Researcher: The target is a bacterial DapH/DapD/GlmU-related protein, possibly just one domain of it.

Target sequence: KEVFIKRPFWAHVHISVMSSVSIGDNVLMASHIYIADNSHGFYGGGAQSSPDIPPIKRDYKIAPISIGNNVWIGEGVVIMPGVIIGDGSVIGANSTVTKSIPPNSIAVGQPAKVIKLFDRESQQWIMN

Starting minibinder: MILPFTIKSVEPAGDRIHVVSESDDGRWIVDQYLEDKKYKVGEPVDVDLNGPDNRVVLYRPRQ

Predicted starting complex, target first:
Amino acid sequence: KEVFIKRPFWAHVHISVMSSVSIGDNVLMASHIYIADNSHGFYGGGAQSSPDIPPIKRDYKIAPISIGNNVWIGEGVVIMPGVIIGDGSVIGANSTVTKSIPPNSIAVGQPAKVIKLFDRESQQWIMN
Amino acid sequence: MILPFTIKSVEPAGDRIHVVSESDDGRWIVDQYLEDKKYKVGEPVDVDLNGPDNRVVLYRPRQ
Repeated sequence: KEVFIKRPFWAHVHISVMSSVSIGDNVLMASHIYIADNSHGFYGGGAQSSPDIPPIKRDYKIAPISIGNNVWIGEGVVIMPGVIIGDGSVIGANSTVTKSIPPNSIAVGQPAKVIKLFDRESQQWIMN
Repeated sequence: MILPFTIKSVEPAGDRIHVVSESDDGRWIVDQYLEDKKYKVGEPVDVDLNGPDNRVVLYRPRQ
């Protein structure tokens, strides 16, 4: 089982774990990546945090992160709580991943969106 | 993948303890919320970046 960083020692990958972060085999990470399964407050869905409460005192949102096998994560990527990145996917540099990414996909942007899918029949990355 | 880490910070966090560790090669920073309150700054630990069930796991060097 191997996870690689291709940058020199001043390049950091920061992983913050309150519940669970899982990383599969043959994952490649560039520098300046932040992966956190926790954040302060709830701002969608059911019960939400009041803006009148200091952020440090708001309840933690905690949701496990899973990164699959053969994933390439570009420089400056942020991965938010609850994200599942499917096997074989690529996350472009400086992307903010707020939602799960299907397998064999290329996603980029802030927030990250899938722009290509790998087509097994043609063996090509096809525009989405 | 198990790598050597050193504990850099230990702070109370409710009923848990917030532990910050850095790999000895300087490339990884892992912070975790743990129940074992015996960790100390400067203590060597091992971190498996994809341990059982691919989970990021901190191991004490002494069993």

All structures and binding effects here are computed, not measured.

The first mutant is Asn54Val. The binder's loop residue Asn54 hydrogen-bonds to target Lys1, pairs backbones with Ile23 and rests against Ile23 and Gly24. Is the predicted effect on affinity positive, negative or null?

Modeller: Negative, by a large predicted margin. Val54 lies against target Val17 and Val21 and takes over the backbone bond to Val21 from binder Val56. Binder Gln32 also loses target Val17, and Asn50 loses Ile23. The loop seems to slip out of register, perhaps because branched, nonpolar valine favors a different backbone shape from asparagine.

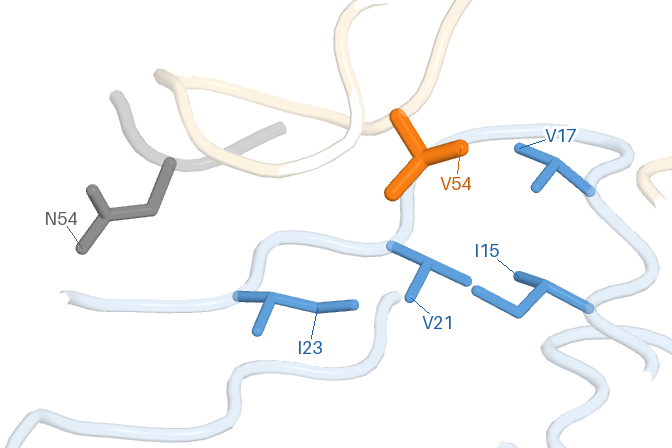
Asn54Val near target Ile15, Val17, Val21 and Ile23, with the old binder overlaid on the new pose; the old side chain is gray, the new one orange and the target's residues blue. Throughout, dashed lines are the polar contacts of just the one model drawn; only those that persist from model to model count as bonds in the text.

Researcher: Binder Asp53, in the same loop, only grazes target Ser22. What's the likely effect of Asp53Ser?

Modeller: Likely a large loss in predicted binding, with no reliable placement for the mutant. So faint a contact doesn't explain that. Aspartate often stabilizes turns, so it may help shape this loop.

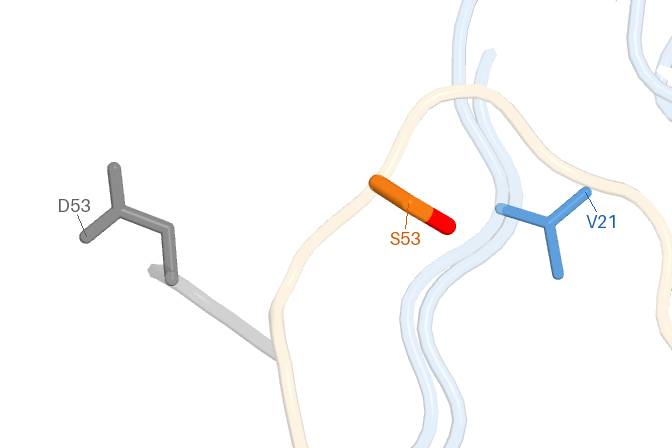
Asp53Ser overlaid on the reference pose, with target Val21.

Researcher: The binder's Asp25, in another loop, just brushes target Phe9. Up, down or flat: how does Asp25Tyr affect modelled binding?

Modeller: Far down, and the complex has no trustworthy arrangement. An aromatic ring might seem a good partner for phenylalanine, but here too the aspartate may matter for the binder's own turn.

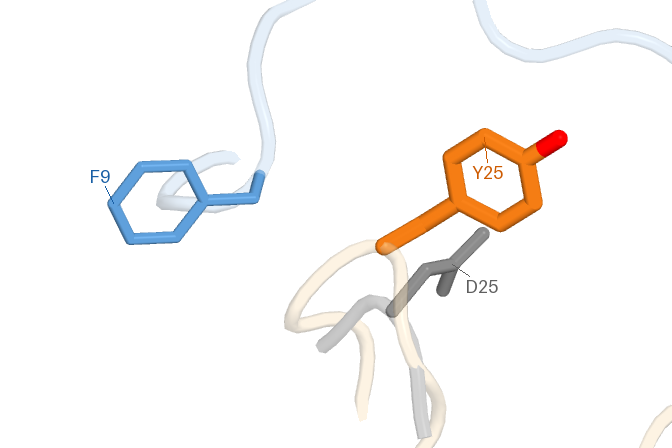
Asp25Tyr overlaid on the reference pose, with target Phe9.

Researcher: Binder loop residue Asn50 sits against target Lys1 and Ile23. With Asn50Asp, is predicted binding stronger or weaker?

Modeller: Much weaker in the prediction. Asp50 keeps only a glancing contact with Ile23. The shape hardly changes, but the side chain gains a negative charge and loses a hydrogen-bond donor. That may be unwelcome beside the target's greasy Ile23 and acidic Glu2 and Asp25, even with Lys1 nearby.

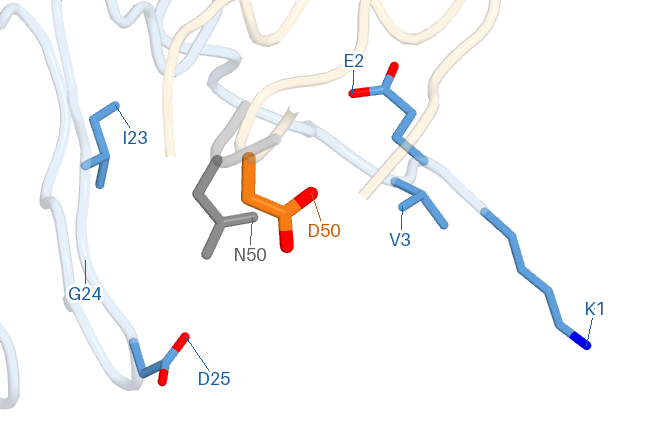
Asn50Asp with target Lys1, Glu2, Val3, Ile23, Gly24 and Asp25.

Researcher: Binder Val56, also in a loop, pairs backbones with target Val21 and nestles against Val21 and Ile23. Is Val56Lys predicted to be positive, negative or null?

Modeller: Strongly negative, with no dependable docking predicted. Valine is compact and nonpolar like its partners. Lysine probably puts both excess length and a charge into that hydrophobic patch.

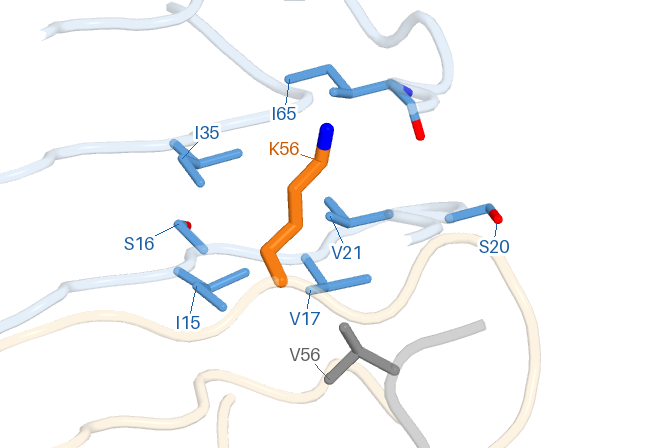
Val56Lys overlaid on the reference pose, with target Ile15, Ser16, Val17, Ser20, Val21, Ile35 and Ile65.

Researcher: Ala13, on the binder's first strand, makes no consistent contact with the target. What's the likely effect of Ala13Asp?

Modeller: Likely a gain in predicted binding, and this mutant becomes the reference. Asp13 lies against target Tyr60 and hydrogen-bonds to it, while binder Arg16 now leans on target Met18. A carboxylate is a good acceptor for a tyrosine hydroxyl, so it plausibly adds an anchor that alanine cannot provide.

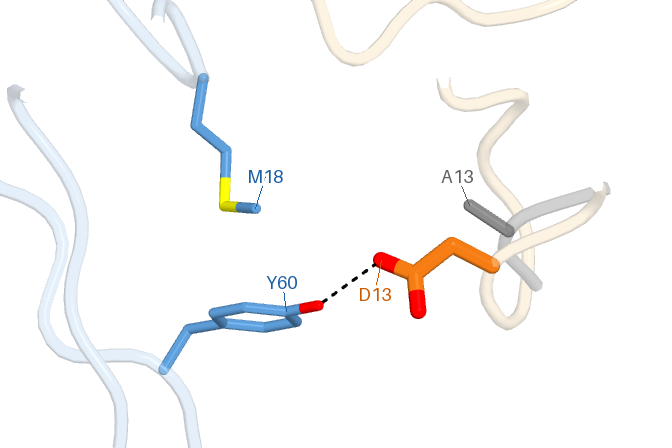
Ala13Asp with target Met18 and Tyr60.

Researcher: On that new reference, take Leu58Arg. Leu58 is on the binder's fifth strand, with no regular target contact. Is modelled binding up, down or flat?

Modeller: Sharply down, and the modelled position is unreliable. The contacts offer no explanation. Leucine may support the binder's own fold in a way that charged arginine cannot.

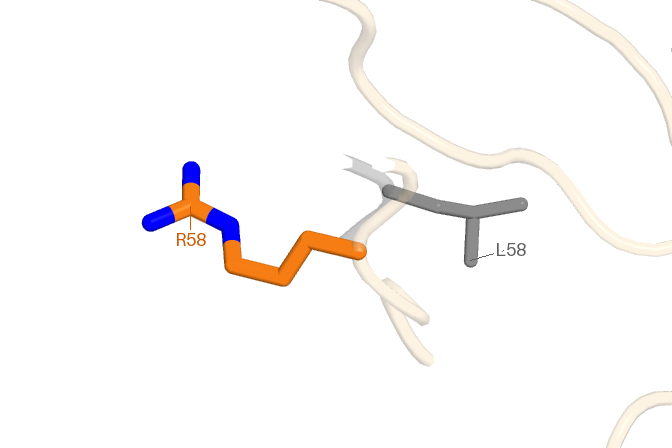
Leu58Arg overlaid on the reference pose, with no target residue close enough to draw.

Researcher: Back to binder Asn54, which bonds to target Lys1 and the Ile23 backbone and touches Ile23 and Gly24. Is Asn54Leu predicted to bind more strongly or more weakly?

Modeller: Far more weakly, by prediction. The binder shifts, and Leu54 only skims target Val21. Binder Met1, Asp13 and Asn50 no longer rest on target Glu2, Tyr60 and Ile23, respectively. Leucine lacks valine's branch next to the backbone, so the shared problem is more likely the loss of asparagine's polar amide or its ease in turns.

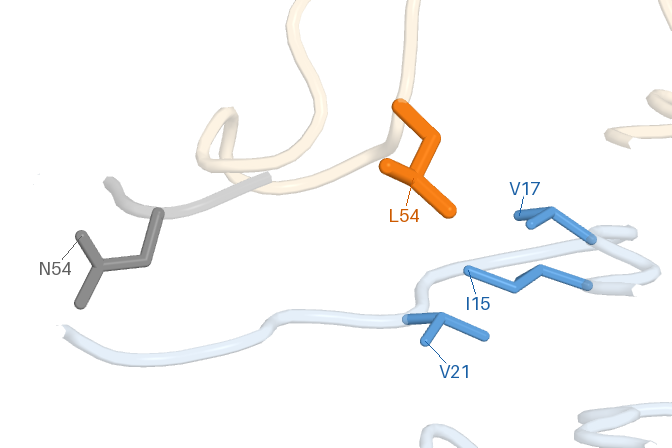
Asn54Leu near target Ile15, Val17 and Val21, with the old binder overlaid on the new pose.

Researcher: Next is Val56Phe, replacing the binder valine that fits against target Val21 and Ile23 and bonds to the Val21 backbone. Is the computed effect positive, negative or null?

Modeller: Heavily negative, as computed. Phe56 makes only slight contact with target Val17 and Val21, and the backbone bond is gone. Taken with the lysine mutant, this suggests that size matters as well as hydrophobicity: the ring probably holds the two backbones apart.

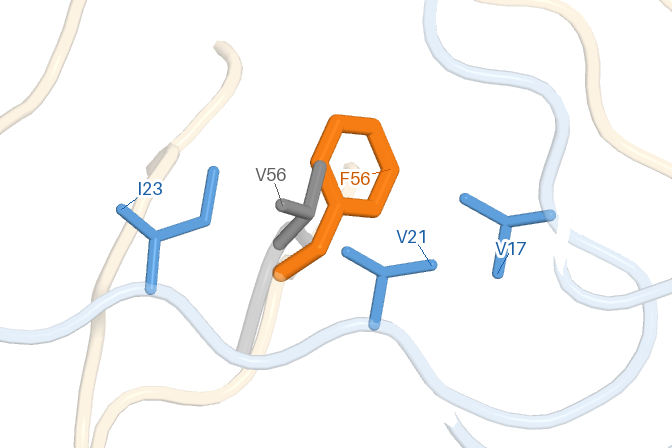
Val56Phe with target Val17, Val21 and Ile23.

Researcher: Gln32, on the binder's third strand, lies against target Val17. What's the likely effect of Gln32Leu?

Modeller: Likely a gain in predicted binding, so the reference now carries Ala13Asp + Gln32Leu. Leu32 keeps the Val17 contact, and a nonpolar side chain presumably suits valine better than an amide does. Elsewhere, binder Asn50 gains a hydrogen bond to target Asp25, while Met1 leaves target Glu2 and Gly26 loses its backbone bond to target His12.

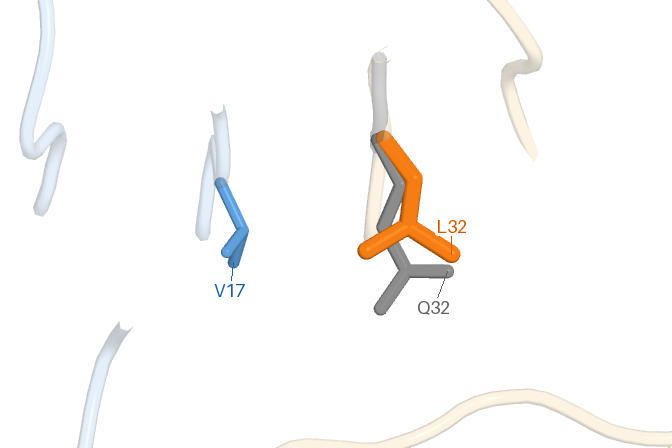
Gln32Leu with target Val17.

Researcher: In this reference, binder Asn54 still pairs backbones with target Ile23 and touches Ile23 and Gly24, but has no Lys1 bond. Does Asn54Val send modelled binding up, down or leave it flat here?

Modeller: Well down again in the model. Val54 touches Ile23 without the backbone bond, the binder moves, and its Val56 loses contact with Ile23. Since there is no Lys1 bond to lose this time, loop shape is the more consistent explanation for all the mutations at this position.

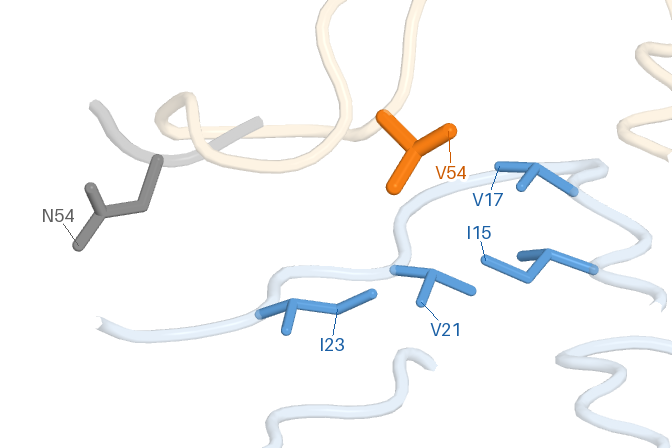
Asn54Val near target Ile15, Val17, Val21 and Ile23, with the old binder overlaid on the new pose.

Researcher: Trp28, on the binder's third strand, covers target Val3, Ile5, Val13, Ile15 and Met29. Is predicted binding stronger or weaker with Trp28Phe?

Modeller: Neither; it is predicted to be about equal, and Trp28 stays. Phe28 retains only Val13, and binder Asp13 and Asn50 lose their packing against target Tyr60 and Ile23. The contacts don't explain why this costs so little. Perhaps a smaller aromatic ring still shields enough of the hydrophobic surface.

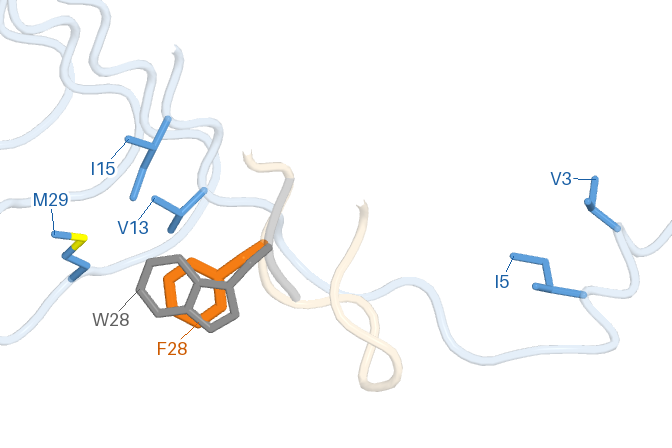
Trp28Phe with target Val3, Ile5, Val13, Ile15 and Met29.

Researcher: Glu43, on the binder's fourth strand, has no lasting target contact. Is the predicted effect of Glu43Gln positive, negative or null?

Modeller: Essentially null in the prediction, so it isn't kept. Gln43 doesn't engage the target either, which is probably why removing the charge matters little. The bond from binder Asn50 to target Asp25 disappears without evident cost.

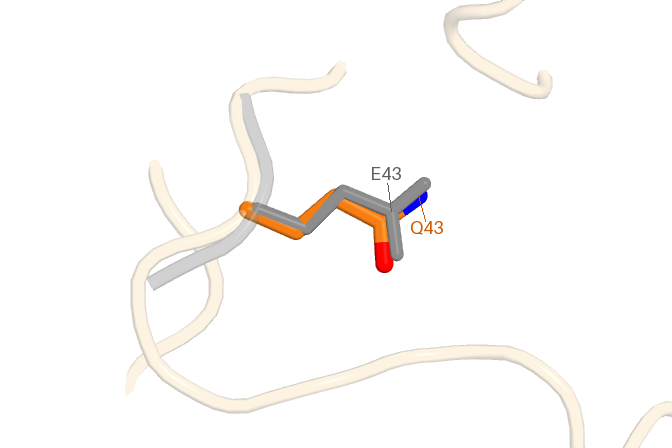
Glu43Gln, with no target residue near enough to show.

Researcher: Gln63, the binder's last residue, has no settled partner on the target. What's the likely effect of Gln63Arg?

Modeller: Likely no real change in computed binding, and the reference stands. Arg63 finds no partner either, so its charge presumably faces solvent. Binder Gly26 regains its backbone bond to target His12, with no clear benefit.

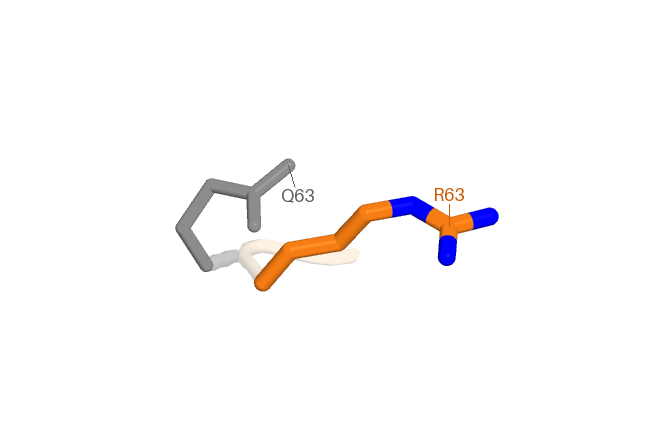
Gln63Arg, with no target residue in range.

Researcher: Now Leu32Met, where the binder's leucine rests on target Val17. Is modelled binding up, down or flat?

Modeller: Flat in the model, and leucine stays. Met32 makes the same Val17 contact. With both faring alike and leucine ahead of glutamine, this position seems to favor a medium-sized nonpolar side chain without demanding one exact shape.

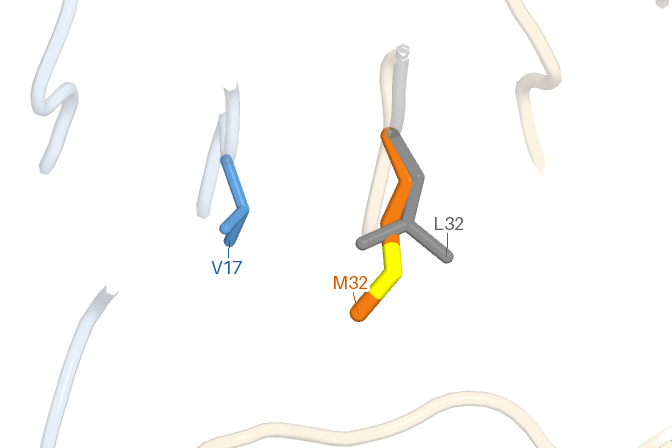
Leu32Met with target Val17.

Researcher: Binder loop residue Glu35 makes no persistent target contact. With Glu35Lys, is predicted binding stronger or weaker?

Modeller: Neither; the prediction is about level, so the reference is unchanged. Lys35 also stays clear of the target, which probably makes the charge reversal harmless. Binder Asn50 again drops its bond to target Asp25.

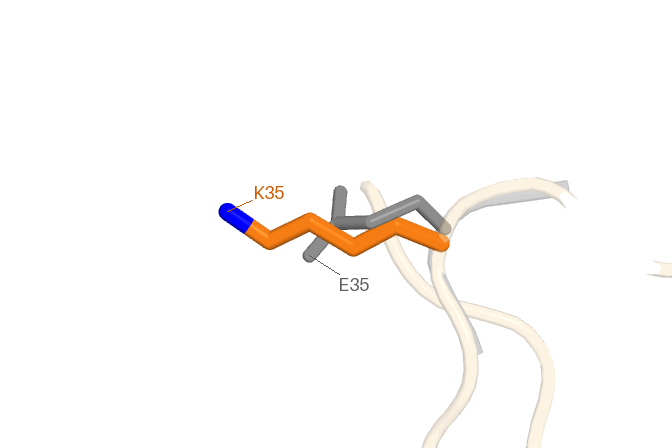
Glu35Lys, with no target residue close enough to draw.

Researcher: Binder loop residue Arg55 lightly touches target Ser20, Val21 and Ser22. Is Arg55Tyr computed to be positive, negative or null?

Modeller: Negative, a plain drop in computed binding. Tyr55 settles against Ser20 and Ser22. Binder Arg27 also gains packing and a backbone bond with target His12, and Ile29 reaches target Ala11. These added contacts don't account for a loss, though the small polar serines may suit flexible arginine better than a rigid ring.

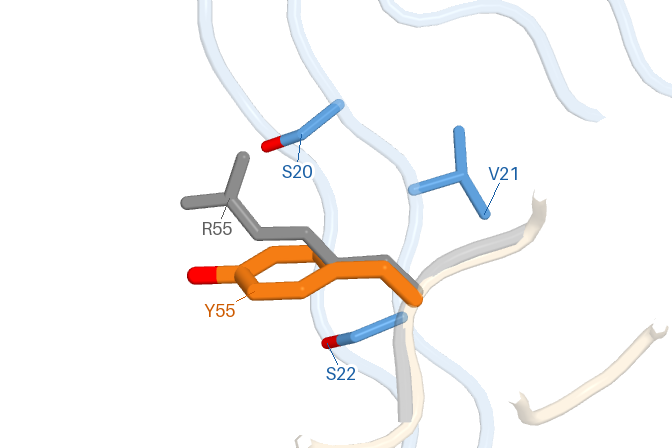
Arg55Tyr with target Ser20, Val21 and Ser22.

Researcher: Asp31, on the binder's third strand, hydrogen-bonds to target His14 and Ser16, rests on Ser16, and pairs backbones with Ile15 and Val17. What's the likely effect of Asp31Val?

Modeller: Likely a loss in predicted binding. Val31 keeps the backbone pairing and touches His14 and Ser16, but its side chain cannot hydrogen-bond to them, which is the probable cost. Binder Met1 and Gly26 recover their contacts with target Glu2 and His12, while Asn50 loses its bond to target Asp25.

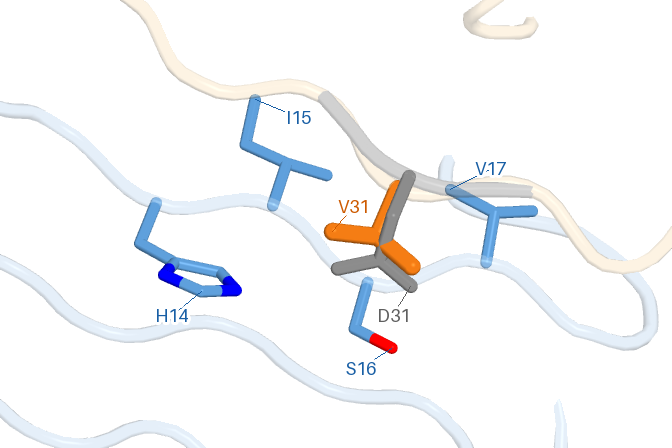
Asp31Val with target His14, Ile15, Ser16 and Val17.

Researcher: Binder loop residue Val41 has no stable contact with the target. Does Val41Glu leave modelled binding up, down or flat?

Modeller: Flat in the model, so it isn't carried forward. Glu41 stays away from the target and is presumably exposed enough to tolerate a charge. The binder's Met1, Gly26 and Asn50 contacts change just as with Asp31Val, which suggests those changes matter little.

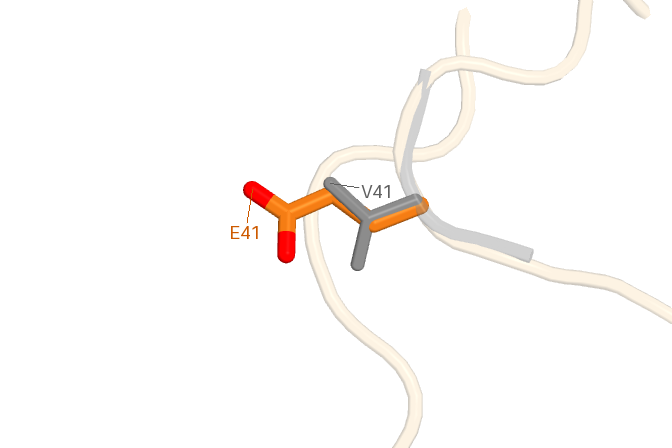
Val41Glu, with no target residue near enough to show.

Researcher: Which design comes out best overall?

Modeller: Ala13Asp + Gln32Leu. It is predicted to bind better than the starting design, and its interface is modelled with confidence.

Final sequence: MILPFTIKSVEPDGDRIHVVSESDDGRWIVDLYLEDKKYKVGEPVDVDLNGPDNRVVLYRPRQ

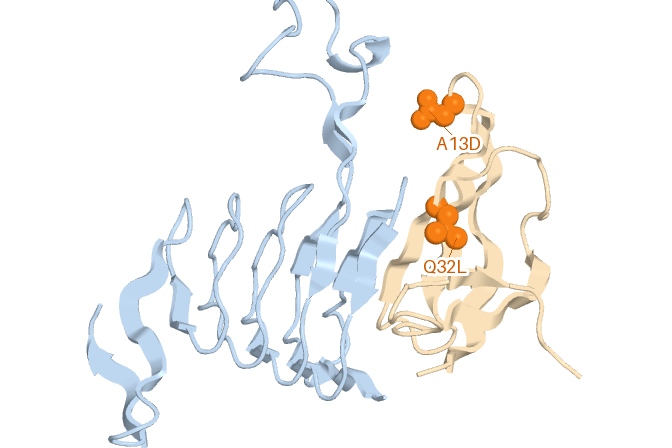
The whole final complex, with the target pale blue, the binder pale orange and the side chains that differ from the start as orange spheres.

Researcher: What does this target want from a binder?

Modeller: The predictions favor backbone pairing along two stretches. Binder Arg27, Ile29, Asp31 and Tyr33 pair with target Val13, Ile15 and Val17, while binder Asn54 and Val56 pair with target Ile23 and Val21.

Around that pairing, they favor side chains that match the local surface. On the nonpolar parts, that means an aromatic at binder position 28, either tryptophan or phenylalanine, leucine or methionine at 32 against target Val17, and compact valine at 56. On the polar parts, it means aspartate at 31 for target His14 and Ser16, and aspartate at 13 for target Tyr60.

The binder loop running from 50 to 56 looks especially sensitive. The predictions favor keeping Asn50, Asp53, Asn54 and Arg55, and avoiding a negative charge at 50, hydrophobic replacements at 54 and large side chains at 56. Binder Asp25 and Leu58 are also best kept despite little or no target contact, possibly because they support the fold. Positions 35, 41, 43 and 63 accept the charge changes tried, with no predicted gain.